Q: The target is a PspA-associated domain-containing protein: MIIRIMGEGQFDVENVDQDLLQKYDNQVEDAVNAGNEEAARTALKALHEYVTANGKAVADDYLGSSDVVIPFVDATLAEIAELLTGEGFIPDPA

The starting minibinder is: SSEEERIDRIVEELGEIDAKVDPDGAEEARRILREFARRNGVEILIKYAKSFLADMAKLGISEETAVRFFVRDVKKLLEAEAQ

Modelled complex:
């Protein structure tokens, strides 16, 4: 699975802990659904840090599409909500 | 000069789209895109734009907003390279 982080690039997250990745994703969704901007920003930053620290950066010349898009770390609540689905940024497994 | 002509063309196309949602920043947006193309090549700019905008289109984001996000993304990449 390839994740695009706006402002950071693309990351391959096949080898990260998928349950932990989903937990970070759910925290962003929960904060946004609660209308808690500070919690949403904190959760988004944590998701960014997890993916950048544990994922494998994809070279800028890869230039393929992404399976998931995560907004800029400084995105507004409205911008974050634009990218969320009913399953967060990252689709829940079946 | 052929490379520069291609850069001018793609930067003009993207810059016109960006100007619809960010008219005050349009000149800076063009400068950012031109710098990226000069450092990395016009083919890389075109392919990167297509990749980024395809992801935005899949999410239902308007072309104008998608290009604005793309310029912001490129600006951050150039800032990281300048360090």
């Amino acid at each position: 699975m390839i994740i695009r982080i706006m402002g950071e690039g693309q990351f391959d997250v096949e080898n990260v802990d998928q349950d932990l990745l989903q937990k970070y994703d759910n925290q962003v969704e929960d904060a946004v659904n609660a209308g808690n901007e500070e919690a949403a920003r904190t959760a988004l930053k944590a998701l960014h840090e997890y993916v950048t620290a544990n994922g494998k950066a994809v070279a800028d010349d890869y230039l393929g599409s992404s399976d998931v898009v995560i907004p800029f770390v400084d995105a507004t609540l409205a911008e974050i909500a634009e990218l969320l689905t009913g399953e967060g940024f990252i689709p829940d497994p079946a | 000069s052929s490379e520069e002509e291609r850069i001018d063309r793609i930067v003009e196309e993207l810059g016109e789209i960006d100007a619809k949602v960010d008219p005050d920043g349009a000149e800076e947006a063009r400068r950012i895109l031109r710098e990226f193309a000069r450092r990395n090549g016009v083919e890389i700019l075109i392919k990167y734009a297509k990749s980024f905008l395809a992801d935005m289109a899949k999410l239902g984001i308007s072309e104008e907003t998608a290009v604005r996000f793309f310029v912001r993304d490129v600006k951050k990449l150039l800032e990281a390279e300048a360090q």

A: All structures and outcomes here are computed predictions, not measurements.

Q: Is predicted binding diminished in the Arg39Lys/Tyr48Gln variant?

A: No, it is enhanced, and this becomes the template, the design that further swaps build on. In binder helix 3, Tyr48 lies against target Leu63, whereas the smaller Gln48 hydrogen-bonds to the backbone of target Asp60. Binder Ile44 and Lys47 also gain contacts along that loop. Position 39 has no lasting contact, so Gln48 is the likelier cause, though the swaps come together.

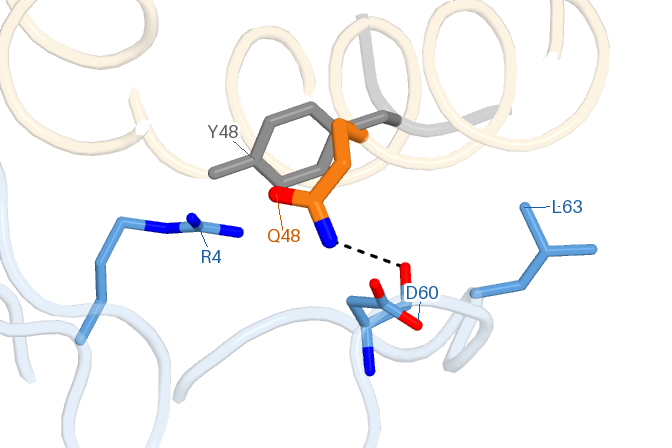
Tyr48Gln beside target Arg4, Asp60 and Leu63, with the old side chain gray, the new orange and target residues blue. Dashes in these pictures mark polar contacts in a single prediction; some don't hold up in repeat predictions, and the text doesn't count them.

Q: Is Asp55Gly/Asp73Asn expected to keep, gain or lose binding?

A: Likely to lose a great deal. Asp55, in binder helix 3, forms a salt bridge with target Arg4, hydrogen-bonds to Ser66 and rests against Ser65 and Val69. Glycine gives up nearly all of this and can destabilise a helix. Binder Asn73 preserves the contacts with target Gly7 and Phe72, so suspicion falls on position 55. The template stands.

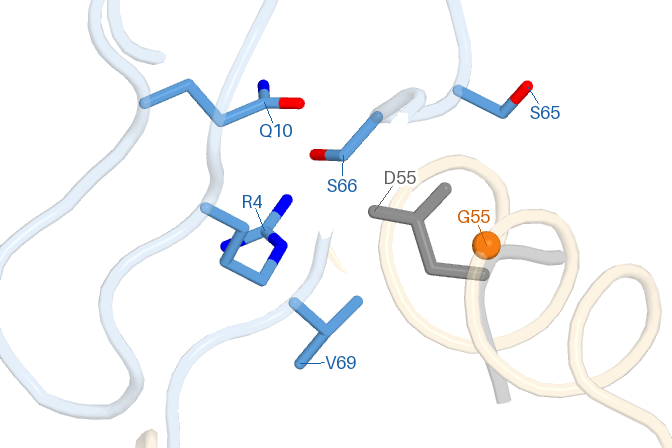
Asp55Gly with target Arg4, Ser65, Ser66 and Val69.

Q: In which direction does Lys47Ala/Arg68Val push predicted binding?

A: Upward, giving a new template. Binder Ala47 still touches target Asp61 but lets go of Leu63, while binder Ser51 and Lys58 gain hydrogen bonds to target Gln10 and Ser65. A shorter side chain may let helix 3 settle better. Position 68 stays clear of the target, though an indirect contribution is possible.

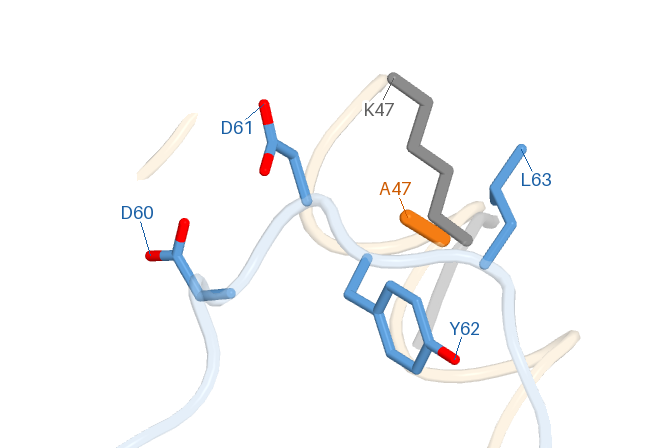
Lys47Ala beside target Asp61 and Leu63.

Q: Categorise Asp55Glu/Lys76Ser as predicted: affinity-enhancing, affinity-reducing or affinity-neutral.

A: Strongly affinity-reducing, so it is dropped. In binder helix 4, Ser76 loses the lysine's salt bridge with target Asp74 and its packing against Phe72. Binder Glu55 keeps aspartate's partners, but its extra length may shift helix 3, since binder Ser51 loses target Gln10 and binder Ala47 loses Asp61. Either swap could be costly.

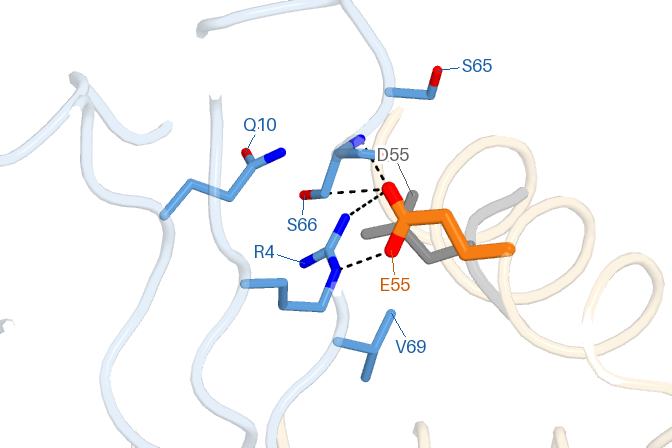
Asp55Glu with target Arg4, Gln10 and Ser66.

Q: Is modelled binding diminished by Phe69Tyr/Arg72Ser?

A: No, it is about the same, and the template is unchanged. In binder helix 4, Tyr69 meets target Met6 and Phe72 as phenylalanine does. Binder Ser72 still touches target Phe72 but forfeits the salt bridges to Asp74 and Glu79, which suggests these are dispensable.

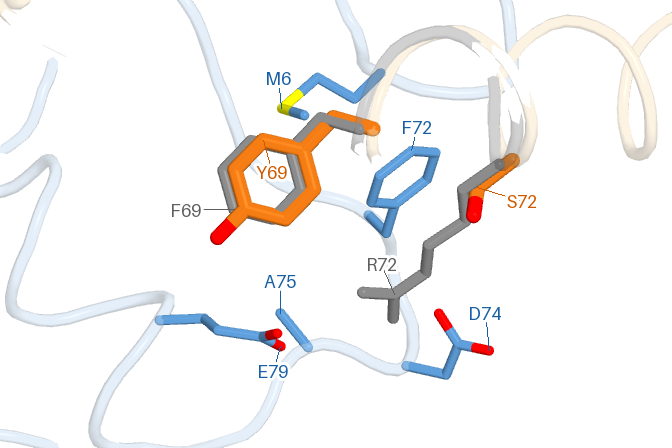
Phe69Tyr/Arg72Ser with target Met6, Phe72, Asp74 and Glu79.

Q: Should Lys50Gln/Asp55Glu be expected to keep, gain or lose binding?

A: Likely to lose binding, so the template stays. Binder Lys50 only grazes target Leu63, and Gln50 gives up little. Glu55 again keeps aspartate's partners, and again the binder loses contacts with target Gln10, Asp60 and Asp61. The repetition suggests that the right charge on a longer side chain is not enough.

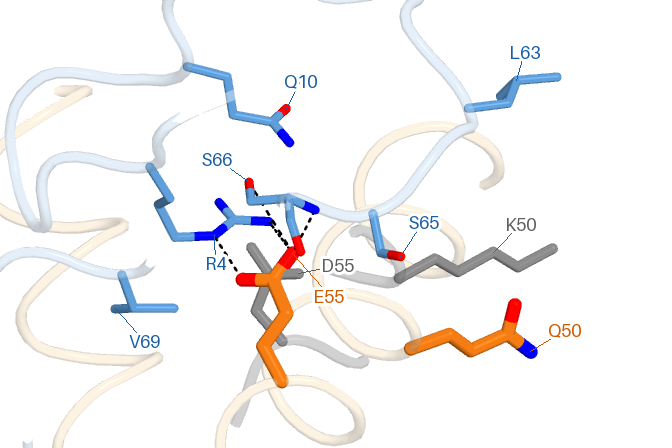
Lys50Gln/Asp55Glu with target Arg4, Leu63 and Ser66.

Q: Which way does Ser51Asn/Arg72Lys move predicted binding?

A: Downward, and it is set aside. Binder Asn51 keeps serine's hydrogen bonds to target Arg4, Gln10 and Gly64 and adds the Leu63 backbone, but binder Ala47 and Asp55 lose contact with target Asp61 and Ser65. Binder Lys72 loses target Glu79, as the tolerated serine does, so crowding at position 51 is the more plausible cause.

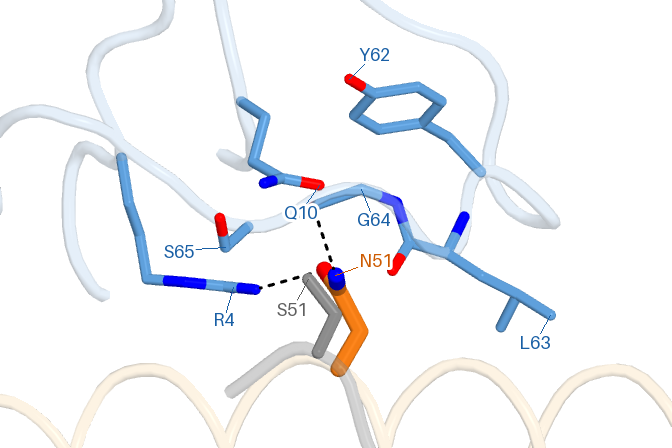
Ser51Asn with target Arg4, Gln10, Leu63 and Gly64.

Q: Is Phe69Leu/Arg72Glu predicted to be affinity-enhancing, affinity-reducing or affinity-neutral?

A: Roughly affinity-neutral, leaving the template in place. Binder Leu69 keeps target Met6 but loses Phe72. Binder Glu72 replaces the salt bridges with a negative charge near target Asp74. That even a charge reversal is tolerated suggests position 72 contributes little through charge.

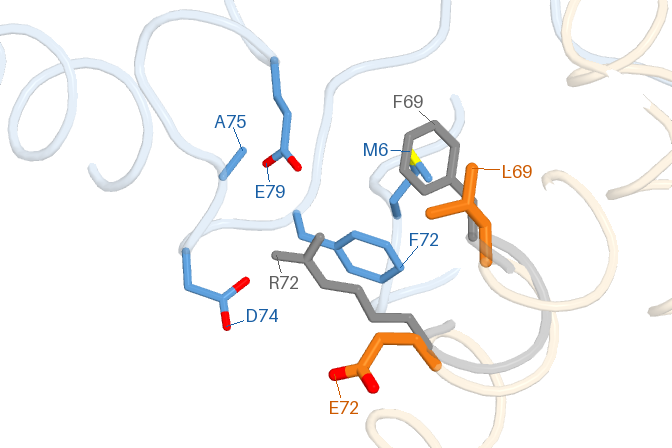
Phe69Leu/Arg72Glu with target Met6, Phe72, Asp74 and Glu79.

Q: Does Ile44Arg/Ile61Gln diminish predicted binding?

A: Yes, sharply, and it is discarded. Binder Ile44 lies against target Asp60 and Asp61; arginine makes a salt bridge with Asp60 but loses Asp61. In a binder loop, Ile61 brushes target Leu83, and Gln61 brushes Glu82 instead. These small changes do not explain so large a drop, though losing the isoleucines might disturb the binder's own packing.

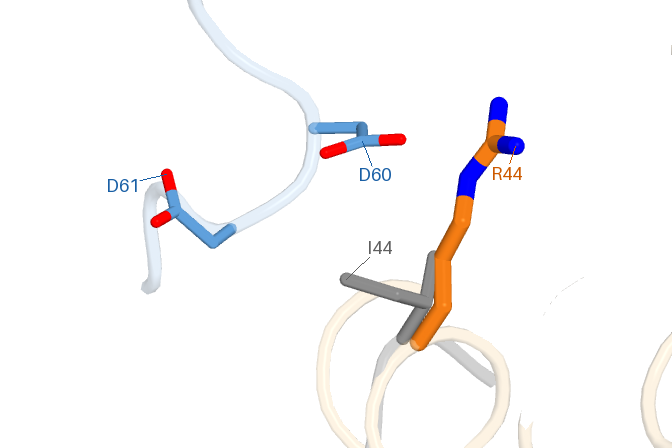
Ile44Arg beside target Asp60 and Asp61.

Q: Is Phe52Trp/Lys58Gly likely to keep, gain or lose binding?

A: Likely to keep it, so the template holds. In binder helix 3, Trp52 retains packing against target Arg4 and Met6 and also reaches Phe72, while binder Phe69 loses Met6. Gly58 gives up the hydrogen bonds to target Ser65 and Ser66. Both swaps may be harmless, or a gain may offset a loss.

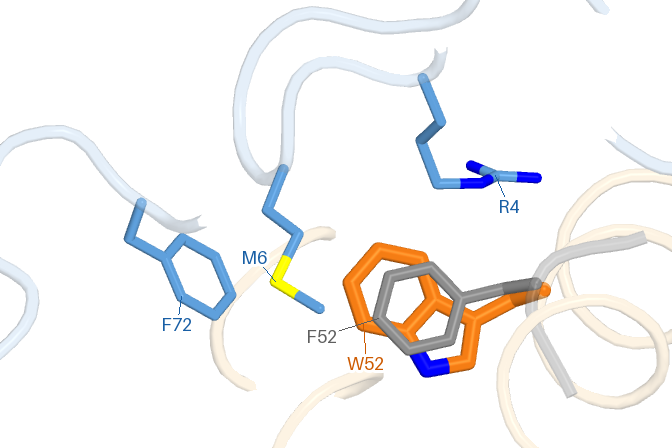
Phe52Trp with target Arg4, Met6 and Phe72.

Q: In which direction does Phe52Tyr/Phe69Trp push modelled binding?

A: Steeply downward, and the template is retained. Binder Tyr52 still meets target Arg4 and Met6, and binder Trp69 still meets target Met6 and Phe72, so the contacts offer no explanation. A hydroxyl at 52 or extra bulk at 69 might suit this nonpolar patch poorly.

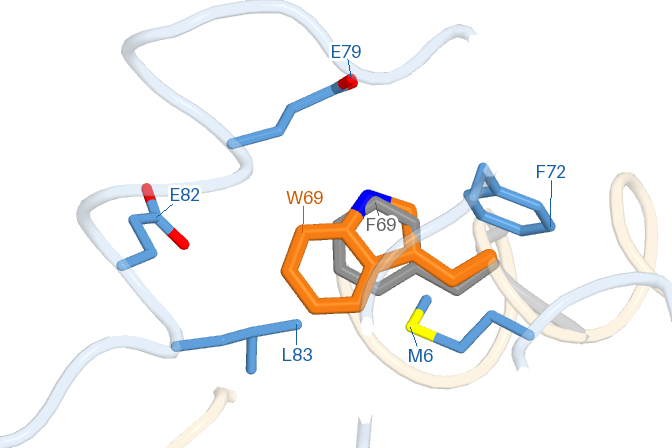
Phe69Trp with target Met6, Phe72 and Glu79.

Q: How would you categorise the predicted effect of Phe52Met/Leu59Lys on affinity?

A: Strongly affinity-reducing, so neither swap is kept. Binder Met52 touches target Arg4 and Met6 but lacks a flat ring. Binder Leu59 packs against target Val69 and Leu83; lysine loses Val69 and hydrogen-bonds to the Leu83 backbone. A charge among those nonpolar residues could be costly, as could the missing ring.

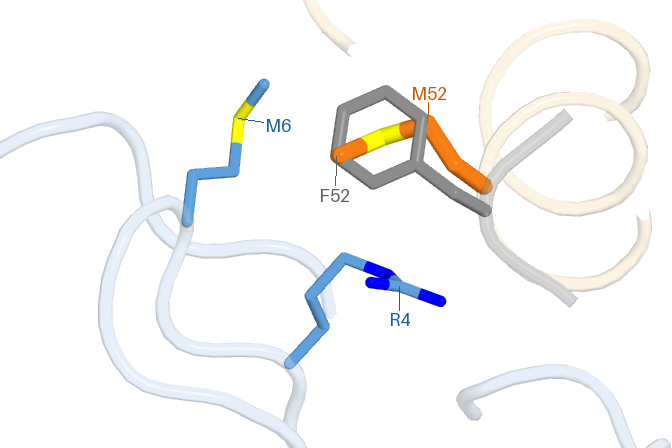
Phe52Met with target Arg4 and Met6.

Q: Is predicted binding diminished in the Phe52Leu/Asp55Gln variant?

A: Yes, greatly, and the template stays. Binder Leu52 keeps target Arg4 and Met6 and adds Val69. Neutral Gln55 still hydrogen-bonds to target Ser66 but loses the Arg4 salt bridge. The binder shifts, with its Ser51 losing target Arg4 and its Gln48 losing Asp60. The missing charge probably matters, though leucine may share the blame.

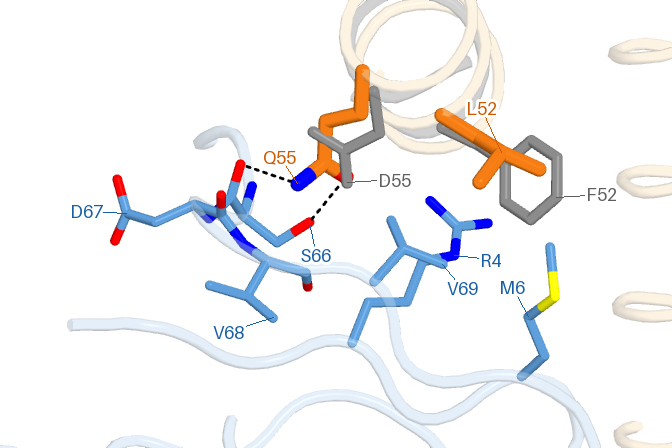
Phe52Leu/Asp55Gln, with the old binder laid onto the new pose, beside target Arg4, Met6, Ser66 and Val69.

Q: Is Thr65Arg/Phe69Leu expected to keep, gain or lose binding?

A: Likely to gain binding, and it becomes the template. In binder helix 4, Thr65 has no lasting contact, while the long, positive Arg65 forms a salt bridge with target Glu82. Binder Leu69 only skims target Met6 and Phe72. Leucine brings no gain in its earlier pairing, so arginine is the likelier source, though it is not tried alone.

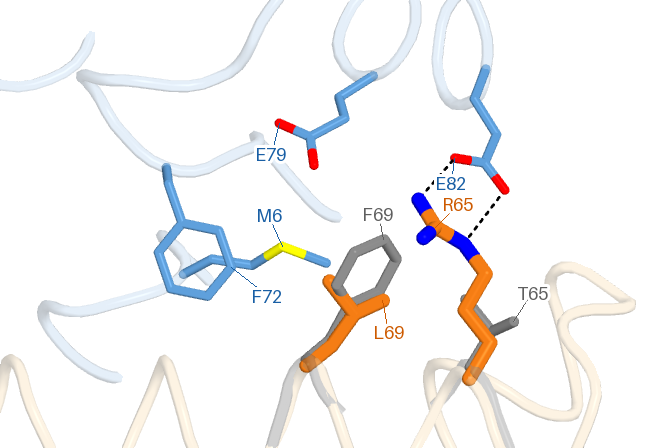
Thr65Arg/Phe69Leu with target Met6, Phe72 and Glu82.

Q: Which way does Gln48Glu/Arg65Ile push predicted binding?

A: Downward, so the template is kept. Binder Glu48 cannot donate glutamine's hydrogen bond to the backbone of target Asp60, and it brings a like charge near that residue. Binder Ile65 loses the salt bridge to target Glu82. Both swaps plausibly suit this acidic surface less well.

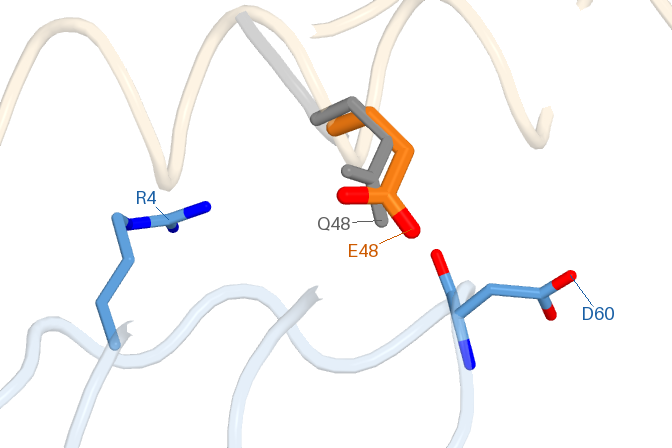
Gln48Glu with target Arg4 and Asp60.

Q: Categorise the predicted effect of Ala54Glu/Ile61Glu: affinity-enhancing, affinity-reducing or affinity-neutral.

A: About affinity-neutral, and the template stands. Binder Glu54 packs against target Ser65, which alanine merely brushes. Binder Glu61 sits near the like charge of target Glu82, and binder Arg65 switches to target Glu79, perhaps compensating. Tolerance of a polar residue at 61 hints that Ile44Arg drives the earlier Ile44Arg/Ile61Gln loss.

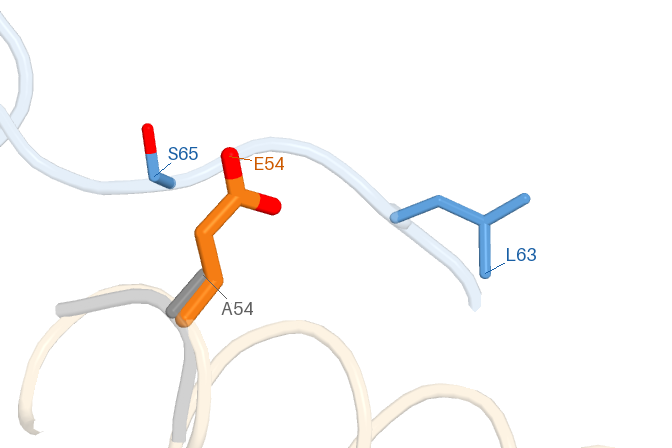
Ala54Glu beside target Leu63 and Ser65.

Q: Which design is best overall?

A: The one carrying Arg39Lys/Lys47Ala/Tyr48Gln/Thr65Arg/Arg68Val/Phe69Leu. It has a confidently modelled interface and far better predicted binding than the start.

Its sequence is: SSEEERIDRIVEELGEIDAKVDPDGAEEARRILREFARKNGVEILIAQAKSFLADMAKLGISEERAVVLFVRDVKKLLEAEAQ

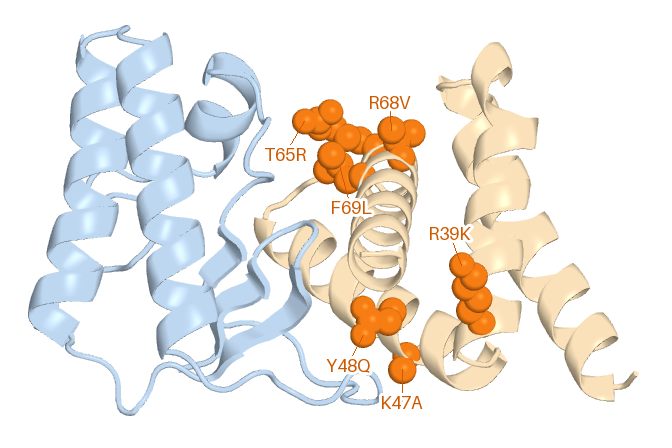
The final complex, with the target pale blue, the binder pale orange and side chains that differ from the start as orange spheres.

Q: What does this target want from a binder?

A: The predictions favor a closely fitted helix 3, though paired swaps make each assignment an inference. The clearest preference is for short, negative Asp55 against target Arg4 and Ser66; every variant replacing it fares worse. Small, polar Ser51 suits target Arg4, Gln10 and Gly64. Binder Phe52, Met56 and Leu59 cover target Met6 and Val69, with tryptophan also tolerated at 52. Along the target's Asp60 loop, the favored binder residues are nonpolar Ile44, small Ala47 and a neutral hydrogen-bond donor, Gln48.

In helix 4, the predictions favor positive Arg65 near target Glu82 and retaining Lys76 near target Asp74. Binder position 72 is permissive, and 69 accepts leucine, phenylalanine or tyrosine.

They argue against lengthening binder residues 51 or 55, placing an acid at 48 or a positive charge at 44 or 59, and combining Tyr52 with Trp69. An added salt bridge or hydrogen bond does not by itself ensure better predicted binding.